# An antibody Fv against a bacterial CSD domain-containing protein

## The covered surface

The binder, an antibody Fv, covers a patch of β-strands and an adjoining loop on a bacterial CSD domain-containing protein. The strands present aromatic and acidic side chains, and the loop consists of a valine, an arginine and a glycine. All structures and binding outcomes here come from computation rather than experiment.

Target sequence: MPPRAAGTVRWFDGSRGYGYIRSENGQEIFVHYTSIMGGGIQNLHEGDRVEFALEETVRGLQATQVVRLN

Starting design: VH: EVQLVQSGAEVKKPGESLKISCKGSGYTFTNSHIGWVRQMPGKGLEWMGDIDPKISFITYSEKFKVQVTISADKSISTAYLQWSSLKASDTAMYYCARLTLVLRNGKPELLVYWGQGTLVTVSS VL: DIVMTQTPLSLSVTPGQPASISCRSSQSLLSSDGNTYLHWYLQKPGQSPQLLIYKVSNRASGVPDRFSGSGSGTDFTLKISRVEAEDVGVYYCSQINFFSGTFGQGTKVEIK

Backbone model:
């Protein structure tokens, strides 16, 4: 199971379904809405606190298994 | 064994439509992207665009954005490149490439698998 | 789109001599995640391309250690410490991110 990280949503474009999380170590991490866990469709909003797994993809680091903490 | 098998060579006339395919086999649930690359006769490689089939996220080169459509059917591990109206200038070799990361000793390693190419000839 | 510019476009090398290929991008390739997704490919005559170097300096599996990559930001270099006959072909740098991908023009390497 990949290690979990924490961060804060920098921005999320609900119409396009993606955004960026600022991790606690200062990295900015891509997130797509399909990686947000929970029942139904969920959007993230600027300032949401999240926990997530990091996954390196061929395009860059992406957050997976994203859970809102608030 | 990972293989990418592209559809066969095509000889077309200007104005005709075309959809070519790239079928992957021998892989499981890994994060992989499929890219399409054009190589005109005697010329270099041009990245046309790519798709992340897991999330249907497509990125196009600005040059090709309105000229082609990239799609995928992940249930049969197949990516497609499509023209609605071919031009003589579309004559080229078209490669698909599958890009994936695997962990080796805990470190990500990039693996790239190339199809054999599909030669498209468009002439009047 | 990010433009990738290679120099030289053609290189003729005596076997055993070193070779160096430059790749310059129109904007920084440093991703917001701190990585640089700059790769090098070789296309041997009559073949599909093959990966040589990924993320600036990592050799792909099976690539001899005479190939090395370096650089950062907008300036990158591929070096071949001792060119061999099997190294003939066209070398390309490339970049990919969530929003774009680009190849350089290619550098043709020949043995003289």
């Amino acid at each position: 199971m990949p290690p979990r990280a924490a961060g804060t949503v920098r921005w999320f474009d609900g119409s396009r379904g993606y955004g960026y999380i600022r991790s606690e170590n200062g990295q900015e991490i891509f997130v797509h809405y399909t990686s947000i866990m929970g029942g139904g469709i969920q959007n993230l909003h600027e300032g949401d606190r999240v926990e997530f797994a990091l996954e390196e993809t061929v395009r860059g680091l992406q957050a997976t298994q994203v859970v809102r903490l608030n | 064994e990972v293989q990418l098998v592209q559809s066969g060579a095509e000889v077309k006339k200007p104005g005709e439509s075309l959809k070519i395919s790239c079928k992957g086999s021998g892989y499981t649930f890994t994060n992989s992207h499929i890219g399409w690359v054009r190589q005109m006769p005697g010329k270099g490689l041009e990245w046309m665009g790519d798709i992340d089939p897991k999330i249907s996220f497509i990125t196009y080169s600005e040059k090709f954005k309105v000229q082609v459509t990239i799609s995928a059917d992940k249930s049969i591990s197949t990516a497609y490149l499509q023209w609605s109206s071919l031009k003589a200038s579309d004559t080229a070799m078209y490669y698909c490439a599958r890009l994936t990361l695997v962990l080796r000793n805990g470190k990500p390693e990039l693996l790239v698998y190339w199809g054999q190419g599909t030669l498209v000839t468009v002439s009047s | 789109d990010i433009v990738m510019t290679q120099t030289p476009l053609s290189l003729s090398v005596t076997p055993g001599q070193p070779a160096s290929i430059s790749c310059r991008s129109s904007q920084s390739l440093l991703s917001s995640d701190g990585n640089t997704y700059l790769h090098w490919y070789l296309q041997k005559p009559g073949q599909s391309p093959q990966l040589l170097i990924y993320k600036v300096s990592n050799r792909a599996s099976g690539v001899p250690d005479r190939f090395s990559g370096s650089g950062s930001g907008t300036d990158f270099t591929l070096k071949i410490s001792r060119v061999e006959a099997e190294d003939v072909g066209v070398y390309y740098c490339s970049q990919i991110n969530f929003f774009s991908g680009t190849f350089g023009q290619g550098t043709k390497v020949e043995i003289k």

Numbering is sequential along each chain and follows no antibody scheme. Binder residues are marked VH or VL, and unmarked residues belong to the target.

At the start, the Val58–Arg59–Gly60 loop meets both binder chains. VH Asp50 forms a salt bridge with Arg59, VH Leu99 and VH Leu101 lie against Val58, and VL Lys55 pairs with nearby Glu56. Aromatic residues from both chains cover Tyr18 and Phe30. Each mutant is built from, and compared with, the best design so far, called the incumbent.

## The CDR3 loops and their neighbours

Basically, VH H33K + VH L110Y + VL D33S + VL F98R pushes predicted binding downward. The mutant cannot be placed reliably, so its contacts are unknown. In the incumbent, VH His33 and VL Phe98 both rest against Arg59. Positive charges at these positions may repel the arginine, although none of the four edits is tested alone.

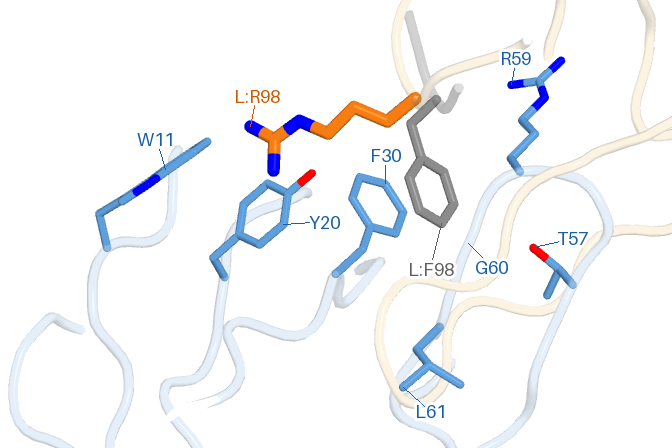
VL F98R is overlaid on the incumbent's pose, with the old side chain gray, the new one orange and target residues including Phe30, Arg59 and Gly60 blue. Only one of the repeated predictions is pictured each time, with dashes for its possible hydrogen bonds; the discussion ignores those that don't recur across predictions.

Carrying VH P108K + VL F98M, the binder is predicted to improve, and it becomes the incumbent. VL Met98 keeps the phenylalanine's contacts with Phe30, Arg59 and Gly60 and adds a backbone hydrogen bond to Arg59. VH Lys108 only grazes Glu56, where the proline sat closely, and some hydrogen bonds elsewhere disappear. The flexible methionine may fit the loop better, or the lysine may complement the charge of Glu56.

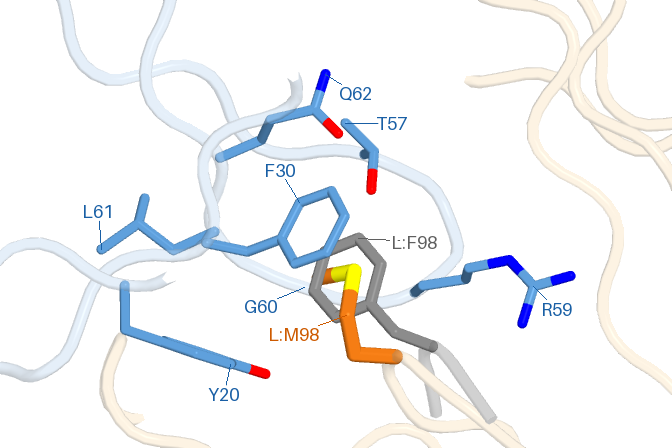
VL F98M is shown with Phe30, Arg59, Gly60 and Gln62.

In this model, VL Y37L + VL N97D appears to leave the binder no better or worse, so the incumbent stays. VL Leu37 rests on Arg59, giving up the tyrosine's hydrogen bond to Glu56 and its contacts with Val58 and Gly60. VL Asp97 retains a backbone bond to Arg59. New hydrogen bonds from VL Asp33 and VL Ser100 may offset the loss.

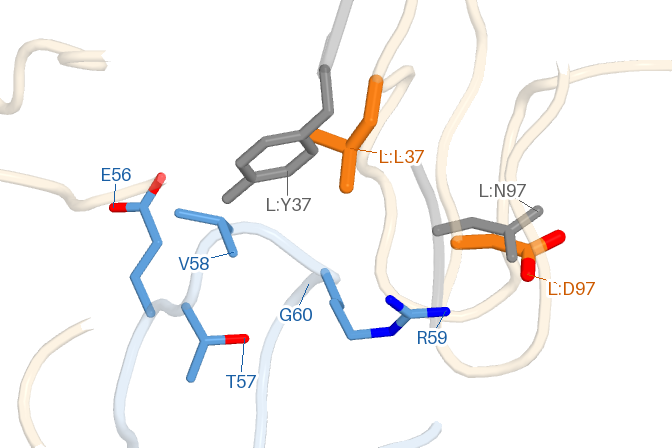
VL Y37L + VL N97D is shown beside the target segment from Glu56 to Gly60.

If VH H33N + VH F57Y + VL Y37D + VL M98R is introduced, the computed verdict is severe impairment. No dependable pose emerges. The edits alter residues that cover both the target loop and the patch of Tyr18, Phe30 and His32. An aspartate near Glu56 and an arginine near Arg59 could each bring like charges together.

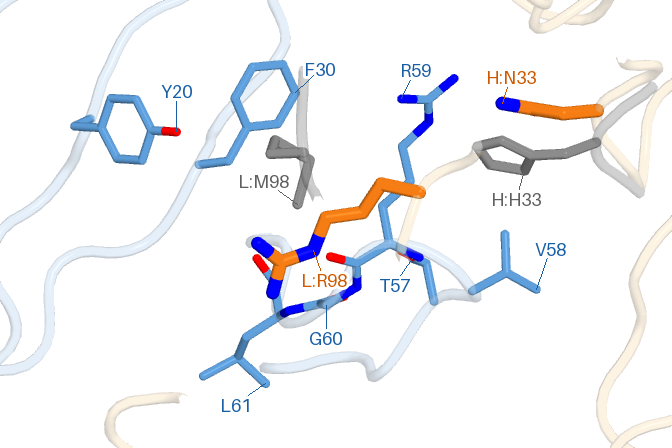
VL M98R + VH H33N is overlaid on the incumbent's pose near Phe30, Val58 and Arg59.

VL M98W + VL S100E moves predicted binding essentially nowhere and is not retained. The tryptophan keeps the methionine's packing partners and also reaches Thr57 and Gln62, but loses the backbone bond to Arg59. VL Glu100 gives up the serine's faint contact with Arg59. VL position 98 apparently has room for a large ring.

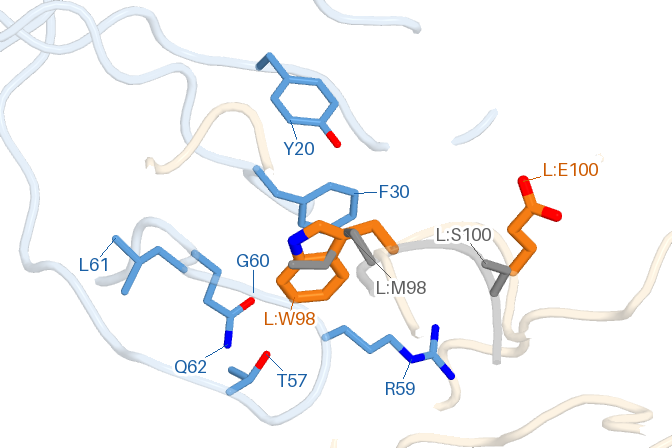
VL M98W + VL S100E is shown with Phe30, Thr57, Arg59 and Gln62.

Carrying VH L101Y + VL M98V, the binder is greatly impaired in modelled binding, and its placement is uncertain. The incumbent's VH Leu101 lies along Glu56, Thr57 and Val58, while VL Met98 spans Phe30 and the loop. Tyrosine may crowd the first site, or the short, branched valine may underfill the second.

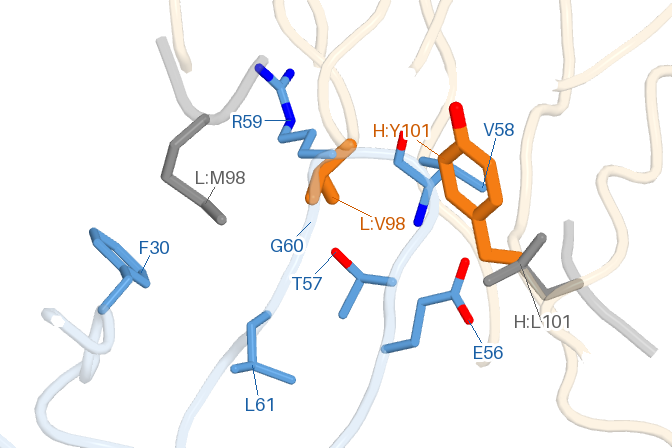
VL M98V + VH L101Y is overlaid on the incumbent's pose beside Phe30 and Glu56 through Leu61.

In this model, VH L101I + VH L110E appears to leave the binder far worse at binding, again without a reliable pose. Isoleucine branches closer to the backbone than leucine and may fit poorly along Glu56 to Val58. VH Leu110 only brushes Val58, but glutamate there would put a charge beside a hydrophobic contact.

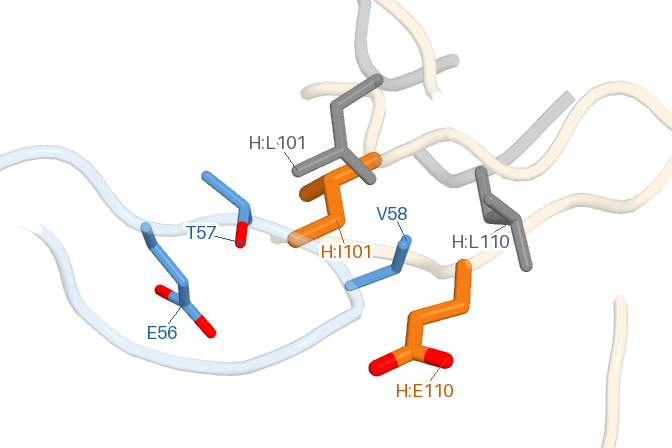
VH L101I + VH L110E is shown with Glu56, Thr57 and Val58.

## CDR-H2 and the surrounding contacts

If VH I55F + VH L99F is introduced, the expected result is weaker binding. VH Phe55 loses the isoleucine's packing against His32 and only skims Thr34 and Ser35. VH Phe99 still meets Val58, but VL Tyr37 no longer does, and VH Thr59 loses its hydrogen bond to Arg59. The larger rings may displace their neighbours.

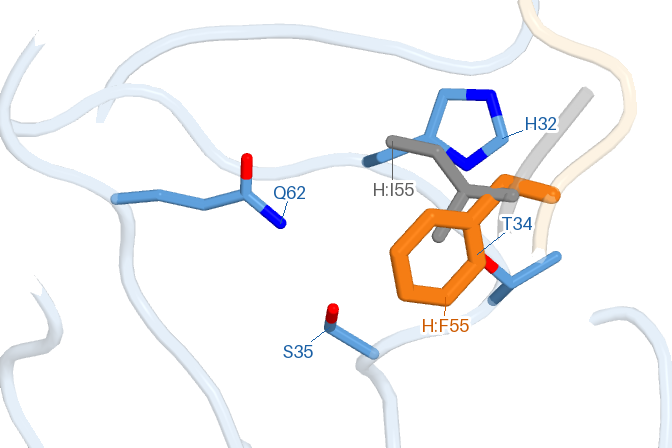
VH I55F is shown with His32, Thr34 and Ser35.

VH D50W + VH F57I pushes predicted binding sharply downward. The tryptophan lies against Arg59 but cannot reproduce the aspartate's salt bridge. VH Ile57 keeps Phe30 and His32 but no longer reaches Tyr18. Both the missing charge partner and the reduced aromatic coverage are plausible causes.

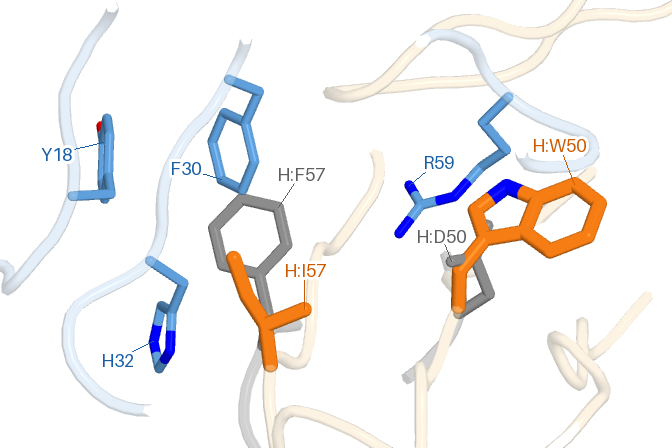
VH F57I + VH D50W is shown with Tyr18, Phe30, His32 and Arg59.

Carrying VH I55Y + VL S31A + VL D33L + VL Y37H, the binder is predicted to bind less well than the incumbent. VH Tyr55 exchanges His32 for Thr34, and VL Ala31 loses a marginal contact with Gly60. VL Leu33 removes an acid near Glu56 and meets Gln27 and Leu61, while VL His37 keeps the Glu56 bond and adds one to the Val58 backbone. These contacts do not clearly explain the decline, though both aromatic replacements at VH position 55 lose His32.

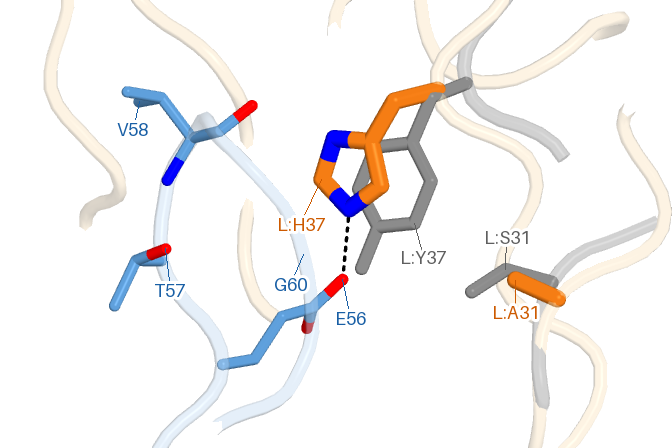
VL Y37H + VL S31A is shown with Glu56, Val58 and Gly60.

In this model, VH H33A + VH I55L + VH G106N + VL M98Q leaves binding about the same, and the incumbent stands. VH Ala33 gives up the histidine's contacts with Val58 and Arg59, and VH position 106 stays off the target. VH Leu55 holds His32 and adds Thr34. VL Gln98 trades the backbone bond to Arg59 for hydrogen bonds to Gln62 and the Leu61 backbone. Gains and losses may cancel.

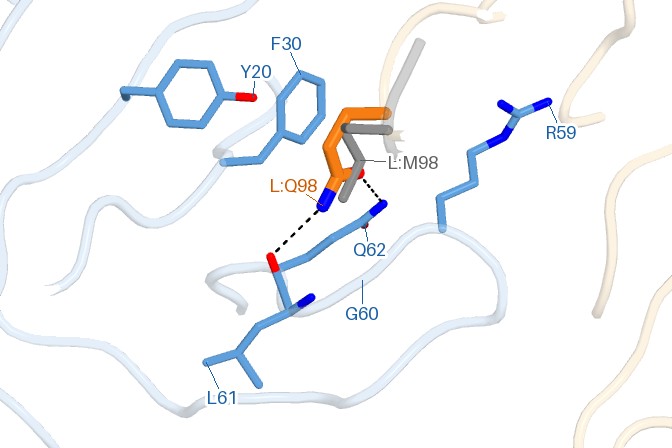
VL M98Q is shown with Phe30, Arg59, Leu61 and Gln62.

## The CDR1 loops and CDR-L3

If VH H33N + VL Y37L is introduced, the computed verdict is improvement, and both edits are carried forward. VH Asn33 keeps Val58 but releases Arg59, which VL Leu37 now contacts in place of Glu56, Val58 and Gly60. VL Ser32 gains a backbone bond with Glu28, and VL Asp33 leaves the vicinity of Glu56 to bond with Gln27 and the Leu61 backbone. CDR-L1 may be better seated, but similar changes accompanied the neutral VL Y37L + VL N97D, so the partner edit appears to matter.

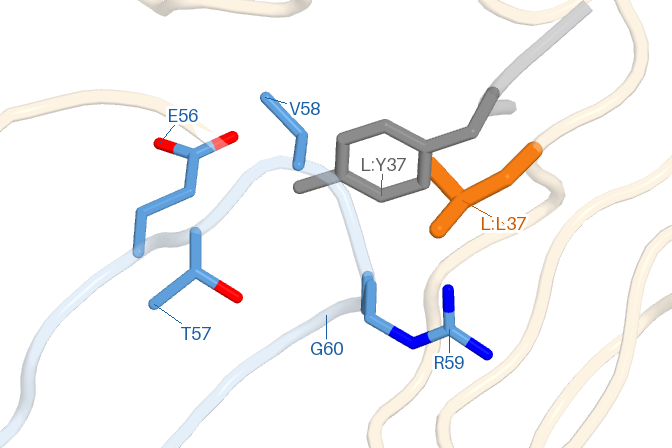
VL Y37L is shown with Glu56, Val58, Arg59 and Gly60.

VL L37F + VL I96M + VL N97E + VL M98Q drives predicted binding steeply downward. All four positions contact Arg59 in the incumbent, and the mutant has no trustworthy pose. VL Gln98 was tolerated in another combination, so the cause may lie in the other edits or in reshaping so much of the arginine's surroundings at once.

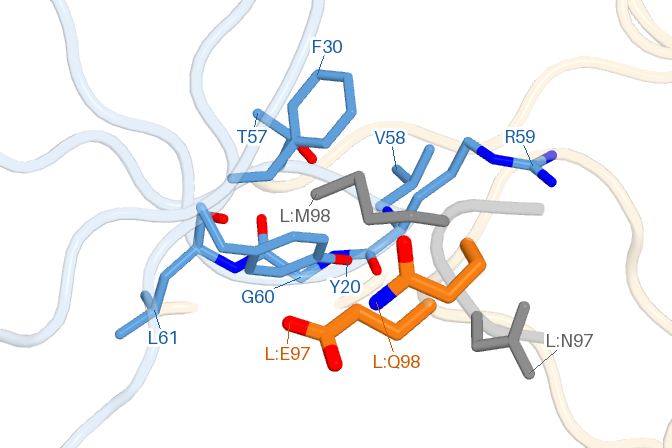
VL M98Q + VL N97E is overlaid on the incumbent's pose near Phe30, Arg59 and Gly60.

Carrying VL S31E + VL D33S + VL L37Y + VL G101S, the binder improves in modelled binding and becomes the incumbent. The restored VL Tyr37 leaves Arg59, lies against Glu56 and Gly60, and hydrogen-bonds to Glu56, as VL Asn35 now does too. VL Ser33 keeps Leu61 without the aspartate's hydrogen bonds. VL Glu31 only grazes the loop, and VL Ser101 makes no lasting contact. Removing the acid at VL position 33 may let the tyrosine engage Glu56 without nearby repulsion, though no mutant isolates this effect.

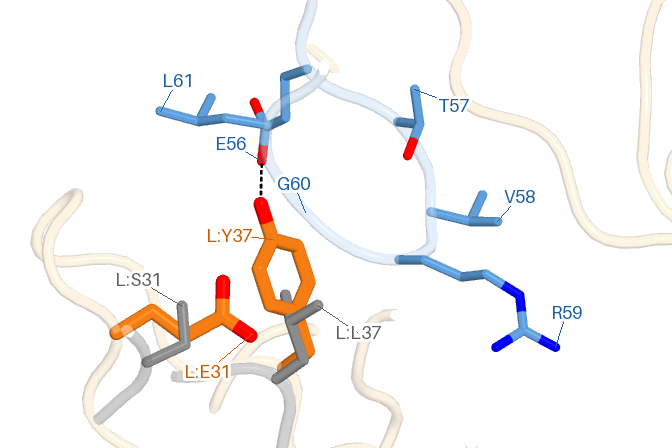
VL L37Y + VL S31E is shown beside Glu56 through Leu61.

## The contacts from Glu56 to Arg59

In this model, VH K54E + VH K108S + VL Y37L + VL I96D appears to leave the binder much worse at binding. VH position 54 remains off the target. VH Ser108 bonds to Glu56, whose backbone the lysine held, but the bonds from VL Tyr37 and VL Asn35 vanish as VL Leu37 turns to Arg59. VL Asp96 scarcely reaches Arg59 and forms no salt bridge, suggesting that its charge does not replace the isoleucine's packing.

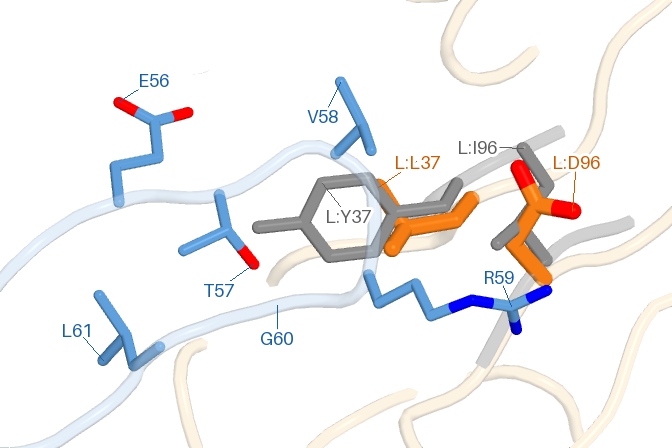
VL Y37L + VL I96D is shown with Glu56, Val58 and Arg59.

If VH L110V + VL S100R is introduced, the prediction is impairment. The shorter VH Val110 loses a slight contact with Val58. VL Arg100 gains a backbone bond to Arg59 but may bring unfavorable positive charge near it. Elsewhere, VH Lys108 releases the Glu56 backbone and VL Met98 loses Gln62, which may also contribute.

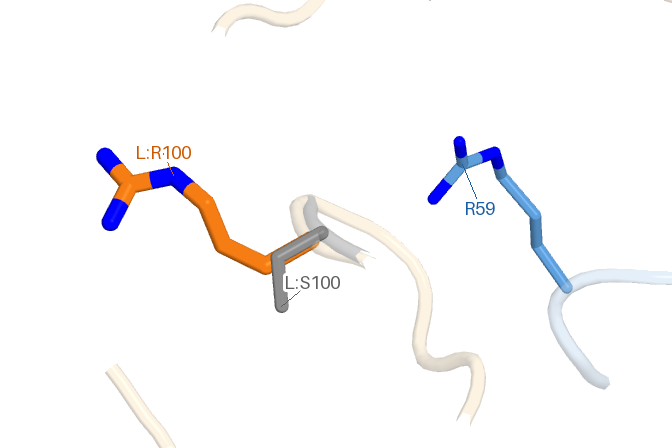
VL S100R is shown with Arg59.

VH N33Y + VL S32A + VL Y37W + VL S100A pushes predicted binding far downward. VH Tyr33 adds packing against Val58 and Arg59, and VL Trp37 spreads over Thr57 and Val58 but loses the hydrogen bond to Glu56. VL Ala32 trades a bond with the Glu28 backbone for one with Gln27, while VL position 100 stays marginal. The large rings may crowd the loop, though the contacts alone do not explain so large a drop.

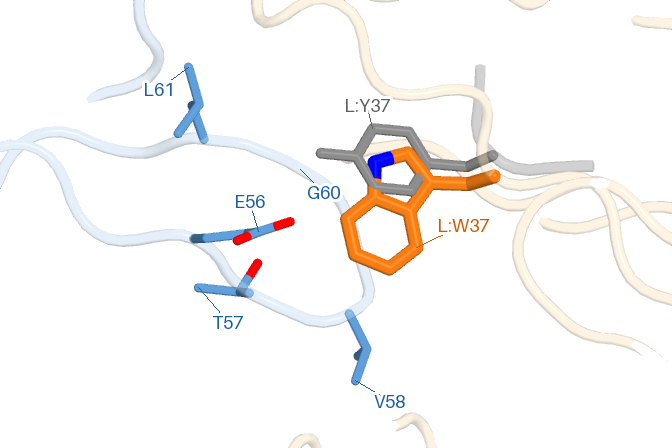
VL Y37W is shown with Glu56, Thr57, Val58 and Gly60.

## The whole interface

The best design carries VH H33N + VH P108K + VL S31E + VL D33S + VL F98M + VL G101S, with VL position 37 back at its original tyrosine. It is predicted to bind far better than the starting design, and its interface is modelled with confidence.

Final design: VH: EVQLVQSGAEVKKPGESLKISCKGSGYTFTNSNIGWVRQMPGKGLEWMGDIDPKISFITYSEKFKVQVTISADKSISTAYLQWSSLKASDTAMYYCARLTLVLRNGKKELLVYWGQGTLVTVSS VL: DIVMTQTPLSLSVTPGQPASISCRSSQSLLESSGNTYLHWYLQKPGQSPQLLIYKVSNRASGVPDRFSGSGSGTDFTLKISRVEAEDVGVYYCSQINMFSSTFGQGTKVEIK

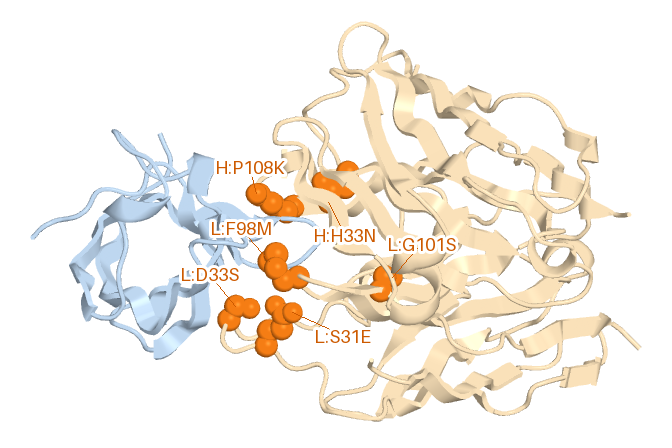
The final complex is shown with the target pale blue, the binder pale orange and the side chains that differ from the start as orange spheres.

The predictions favor a binder that surrounds the Val58–Arg59–Gly60 loop and gives both Arg59 and Glu56 a charge partner. Arg59 takes an acid at VH position 50, hydrophobic packing from VL Ile96 and a backbone bond from VL Asn97, while Val58 is covered by VH Leu99 and VH Leu101. Glu56 takes VL Lys55 and hydrogen bonds from VL Asn35, VL Tyr37 and VH Lys108, apparently best with a small neutral residue at VL position 33.

Over the strands, the predictions favor aromatic rings at VH position 57 and VL position 99 against Tyr18 and Phe30, and an aliphatic side chain at VH position 55 against His32. A long or large uncharged residue at VL position 98, methionine in the best design, links Phe30 to the loop.

Because every mutant combines edits, the features to avoid are inferences. They include added positive charge around Arg59, added acid near Glu56, loss of the VH Asp50 salt bridge, large rings at VH positions 33 and 55, and replacement of VH Leu101, VH Leu110 or VL Ile96.